The target is a GDSL family lipase from Sphingomonadaceae.

Target sequence: MMKMIAVPMGAMLLAASIGVNAQTRTDQQQPTDAAEIRLHQDWAWLGRYAAANAALPSATAPRTVFIGDSITQGWYDKVPAFFSNTRIDRGIGGQTTPQMLVRFRADVVNLRPAVVQIMGGTNDIAGNTGPMTAEQTKDNIMAMADIARANGIRVILASIPPADHFPWRPGLETASKIAAMNLWLKAYAARIGATYADYWTALHDGDALRATLTYDGVHPNEAGYAAMAPVAERAIRTALSKPAPGLGR

Starting binder sequence: MDELRYKFLKYRSEFMEYYNENISQMDKLGFTDEEKKEFLKYAKAVFKKLGEFRKALEKGDKKKAEKALKDFKEASKEFEKFAKKVDKRIEKKK

All structures and binding outcomes here are computer predictions, not measurements.

## Candidate 1

True or false: compared with the incumbent (the best design so far, here the starting one), Y to E at binder position 19 changes predicted binding very little.

Result: False; predicted binding deteriorates sharply. The binder's Y19, in helix 1, hydrogen-bonds to target D216, whereas the E19 design has no reliable pose. Glutamate lacks tyrosine's ring and hydroxyl donor, and would likely repel the aspartate.

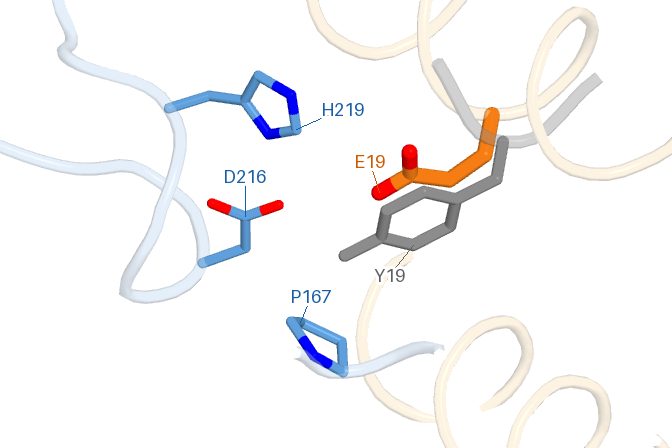
Y to E at position 19 near target P167, D216 and H219, with the old side chain gray, the new one orange and target residues blue. Throughout, dashed lines are the polar contacts of just the one model drawn; the text follows the consensus of the predictions, so the two can differ.

## Candidate 2

Weaker or stronger in prediction: the binder with Y to R at position 19 and L to M at position 29?

Result: Much weaker, as modelled. In the incumbent, Y19 bonds to target D216 and L29, also in helix 1, lies against target M2 through I5. The candidate finds no dependable placement. Since neither charge has worked at 19, tyrosine's shape may matter, though M29 could share the blame.

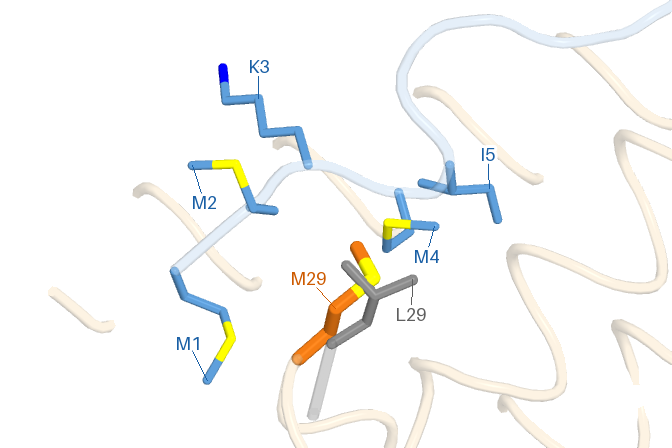
L to M at position 29, with target M1 through I5.

## Candidate 3

Would F to V at position 47 with K to H at position 48 be predicted to mature affinity?

Result: No, predicted affinity erodes severely. In binder helix 2, F47 rests on target P167 and W168, while K48 only grazes target P170. No credible pose emerges after the substitutions. Losing the large ring against proline and tryptophan is the likelier cause, but it is not tested alone.

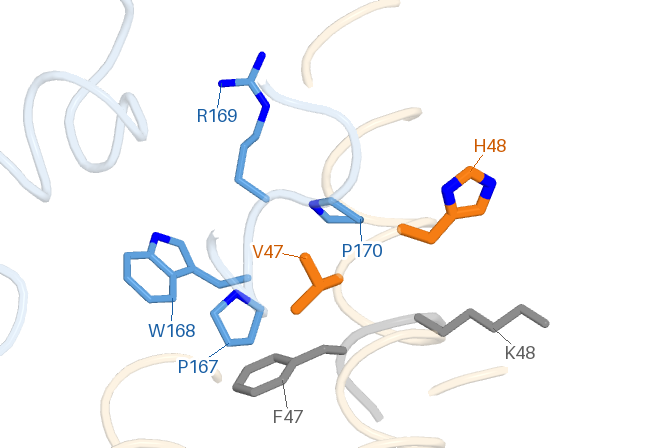
F to V at position 47 and K to H at position 48, with target P167 through P170.

## Candidate 4

True or false: I to T at position 23 with F to I at position 47 leaves computed binding nearly unchanged.

Result: False; computed binding deteriorates. In helix 1, I23 lies against target Y215 and H219; T23 touches and hydrogen-bonds to Y215 but leaves H219. I47 still meets target P167 and W168. The pose shifts, and binder D27 loses its bond to Y215. Either smaller side chain may fill its site less well.

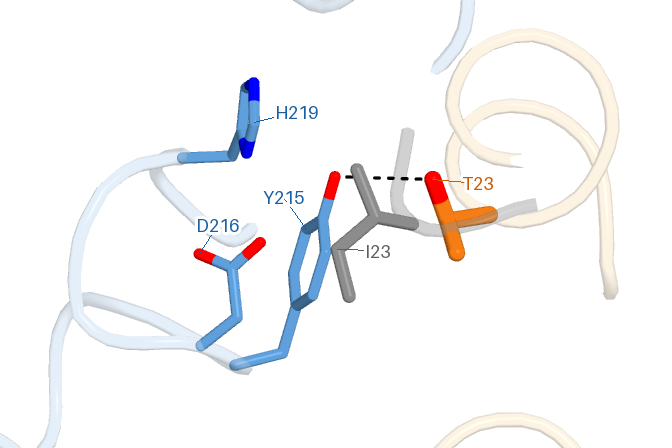
I to T at position 23, with target Y215, D216 and H219.

## Candidate 5

Is the binder predicted to be weaker or stronger with R to F at position 54 and K to E at position 73?

Result: Weaker, by prediction. R54, in helix 2, leans on target R169 despite their like charges, and F54 hardly reaches it. In helix 3, E73 gives up K73's contact with target A16, and the binder shifts. Lost packing may outweigh any relief from repulsion, though the substitutions cannot be separated.

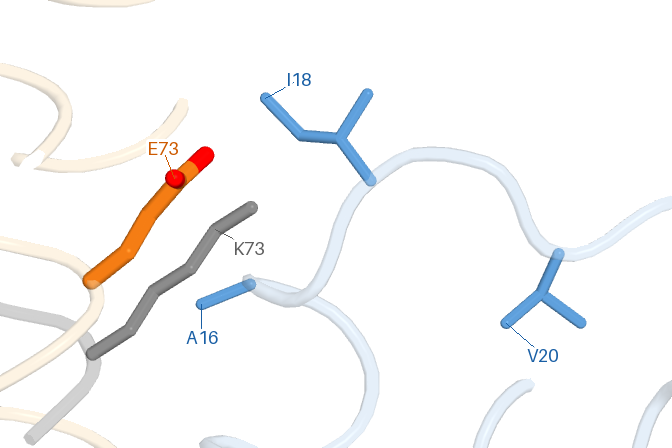
K to E at position 73, with target A16, I18 and V20.

## Candidate 6

Would K to R at position 73 count as affinity-maturing in the model?

Result: No, modelled affinity stays flat. R73 keeps the positive charge but loses the contact with target A16, and binder R54 comes away from target R169. Neither contact appears essential, which makes lost packing a doubtful explanation for the previous candidate.

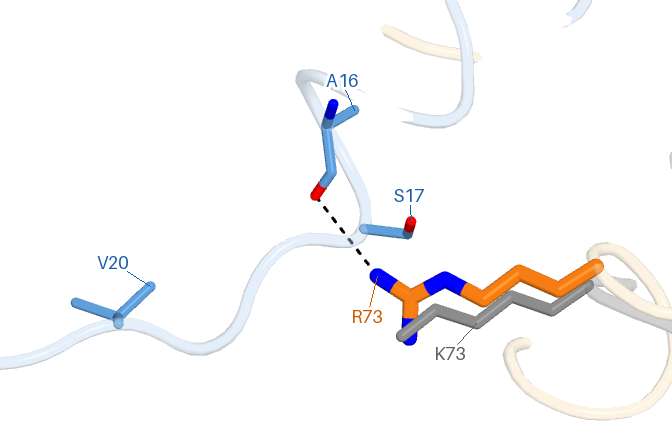
K to R at position 73, with target A16, S17 and V20.

## Candidate 7

True or false: F to Y at position 72 makes little difference to expected binding.

Result: True; expected binding is about the same. F72, in helix 3, has no lasting target contact, while Y72 reaches target M4. The pose shifts, with binder Y6 bonding to target H40 and binder R12 settling against target N128. Added contacts need not bring a better prediction.

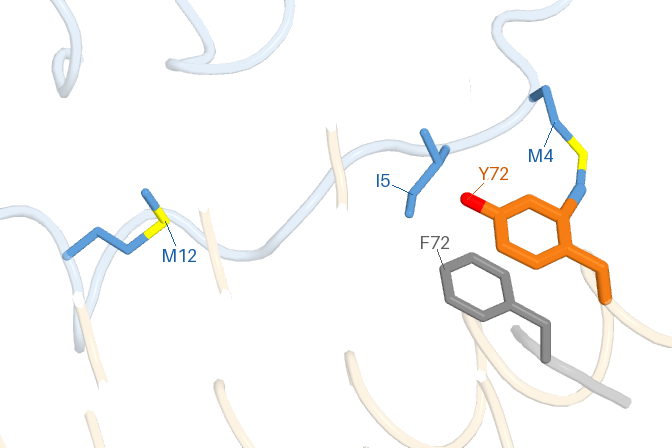
F to Y at position 72, with target M4, I5 and M12.

## Candidate 8

Weaker or stronger, as computed: the binder with E to Q at position 14?

Result: Stronger in the computation, and it becomes the incumbent. In helix 1, E14 lies against target M12; Q14 instead touches target T32 and hydrogen-bonds to its backbone. A neutral amide can donate such a bond and may sit more comfortably near target D33 and E36. The shifted pose also adds contacts for binder Y6 and R12, but similar ones did not help candidate 7.

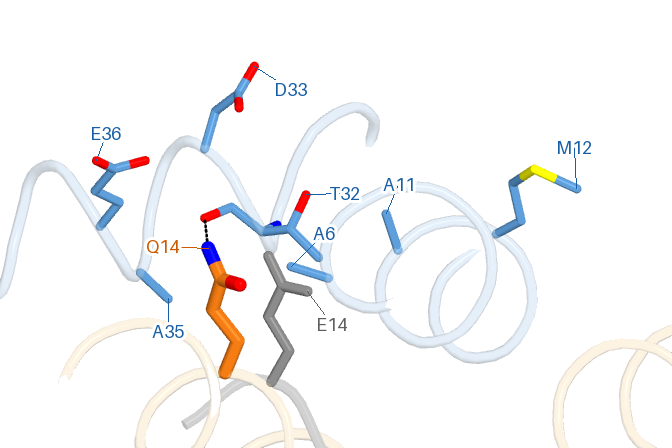
E to Q at position 14, with target M12, T32, D33 and E36.

## Candidate 9

Would D to E at position 27 be considered affinity-maturing in prediction?

Result: Yes, predicted affinity matures, and E27 joins Q14 in the incumbent. D27, in helix 1, already forms a salt bridge with target K78 and a hydrogen bond with target Y215. E27 keeps these and also packs against Y215, plausibly thanks to its extra methylene. Binder K36 and L40 gain contact with that tyrosine, while binder I23 loses it.

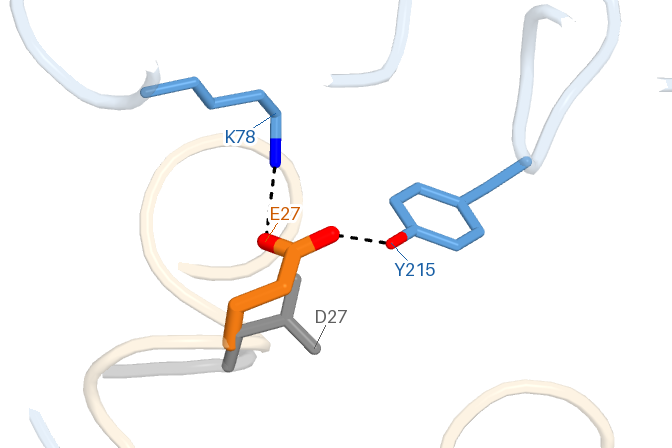
D to E at position 27, with target K78 and Y215.

## Candidate 10

True or false: against the incumbent, K to E at position 7 scarcely alters modelled binding.

Result: True; modelled binding holds level. Neither side chain at this helix 1 position makes steady contact with the target, which probably explains why charge reversal is tolerated. Binder K36 loses its hydrogen bond to target Y215 without evident cost.

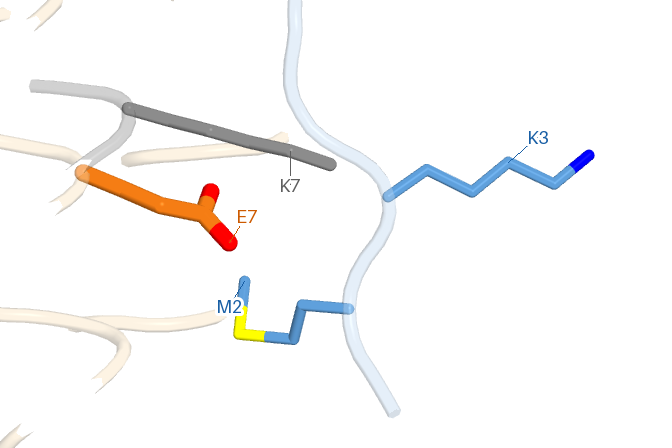
K to E at position 7, with target M2 and K3.

## Candidate 11

Should we expect weaker or stronger binding with N to D at position 20 and F to S at position 72?

Result: Far weaker binding is expected. Like N20, D20 in helix 1 touches target S70, and it adds a hydrogen bond to the backbone of target G94. Position 72 stays off the target. The pose shifts and binder K36 leaves target Y215, but the contacts hardly explain so large a drop. Burying a charge at 20, or weakening the binder's fold with a small serine at 72, are possible causes.

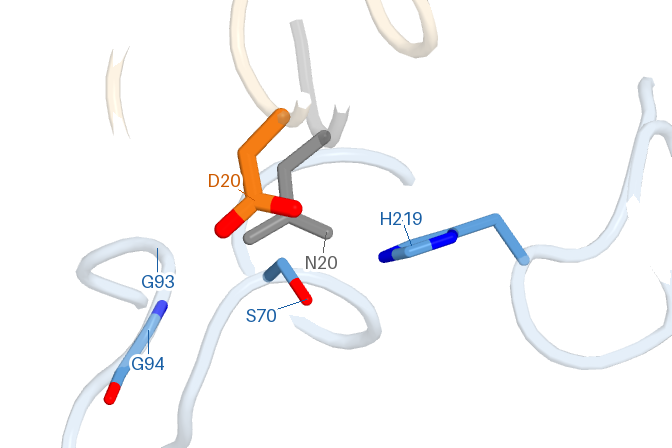
N to D at position 20, with target S70, G93, G94 and H219.

## Candidate 12

Would E to Q at position 27 with F to I at position 47 mature computed affinity?

Result: No, computed affinity erodes greatly. Q27 loses the salt bridge to target K78 and its hold on target Y215, bonding instead through its backbone to target D77. I47 retains target P167 and W168 and adds P170. As the pose shifts, binder Y6 leaves target E36 and H40. The missing charge is a plausible cause, but I47 also featured in weaker candidate 4.

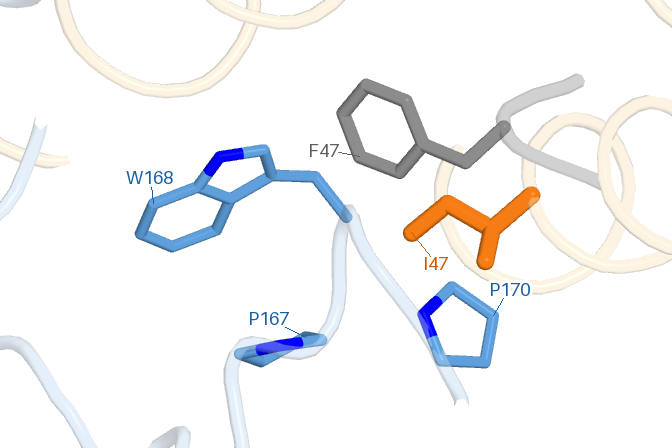
F to I at position 47, with target P167, W168 and P170.

## Candidate 13

True or false: R to D at position 12 with L to V at position 29 changes predicted binding very little.

Result: True; the prediction barely moves. In helix 1, R12 hydrogen-bonds to the backbone of target G127 and N128, whereas D12 forms a salt bridge with target R169 in a shifted pose. One polar interaction may compensate for another. Position 29 has no stable target contact in either the incumbent or the candidate.

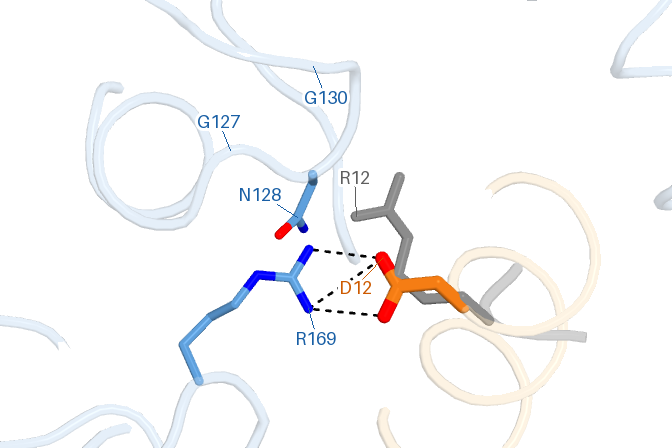
R to D at position 12, with target G127, N128 and R169.

## Candidate 14

Weaker or stronger in the model: the binder with M to L at position 16 and L to V at position 40?

Result: Stronger, as modelled, and the incumbent takes on both substitutions. Each keeps its predecessor's partners: L16 in helix 1 meets target W168, and V40 in helix 2 meets target Y215 and D216. Binder Y19, E27 and K44 gain packing against target D216, K78 and P167 respectively. Compact, branched side chains may let the helices seat more closely, though neither substitution can be credited alone. Binder Q14 loses its bond to target T32, so that bond seems dispensable.

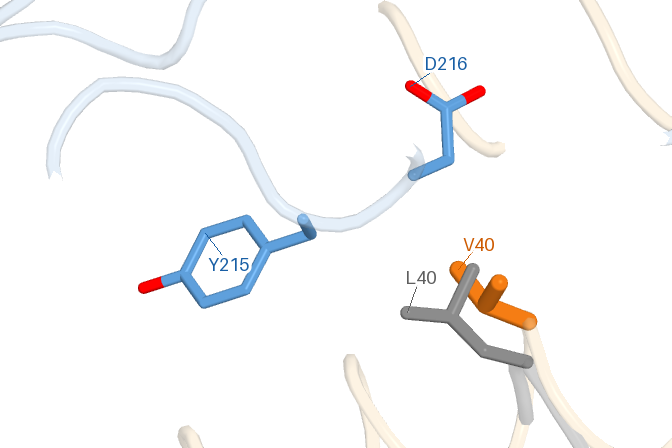
L to V at position 40, with target Y215 and D216.

## Candidate 15

Would L to E at position 16 with E to K at position 80 be expected to mature affinity?

Result: No, expected affinity erodes. E16 stays against target W168 and adds a salt bridge to target R169. In helix 3, K80 reaches target L13 and L14, where E80 had no steady contact. The pose shifts, breaking hydrogen bonds from binder E21 to target Q73 and binder D33 to target Y215. A charge may suit the tryptophan less well than leucine does, but K80 could also be responsible.

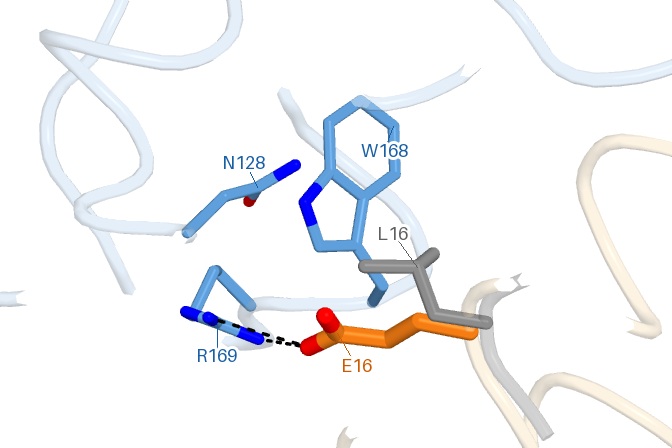
L to E at position 16, with target N128, W168 and R169.

## The best design

Candidate 14 is the best overall, with far better predicted binding than the start and a confidently modelled interface. It carries E to Q at position 14, M to L at position 16, D to E at position 27 and L to V at position 40.

Final sequence: MDELRYKFLKYRSQFLEYYNENISQMEKLGFTDEEKKEFVKYAKAVFKKLGEFRKALEKGDKKKAEKALKDFKEASKEFEKFAKKVDKRIEKKK

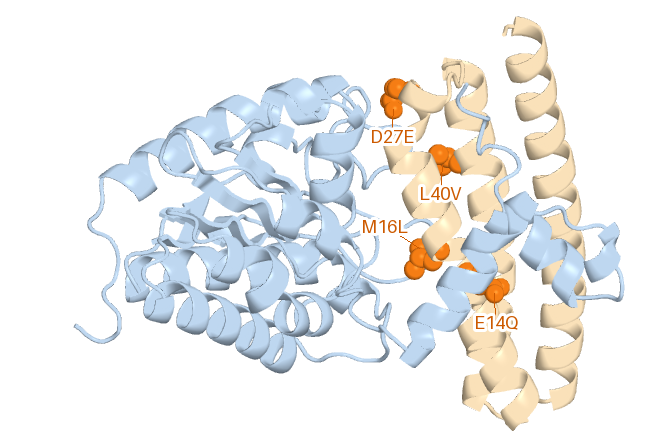
The final complex, with the target pale blue, the binder pale orange and the side chains that differ from the start as orange spheres.

## What this target wants

The predictions favor an interface carried by binder helices 1 and 2. Target P167 and W168 appear to want nonpolar partners: an aromatic F47, with L16 against the tryptophan. Around target Y215, D216 and H219, the favored design uses a hydrogen-bonding Y19 and nonpolar I23 and V40. Position 27 does best with glutamate, which pairs with target K78, and position 14 with neutral glutamine. Binder E17 and K28 add salt bridges to target R38 and D77, though neither is varied.

The predictions argue against a charged residue at 19. Less certainly, because these come paired with other substitutions, they disfavor shrinking F47 or I23, neutralizing E27, and placing an acid at 16 or 20. K to E at 7, F to Y at 72 and K to R at 73 are tolerated but bring no predicted gain.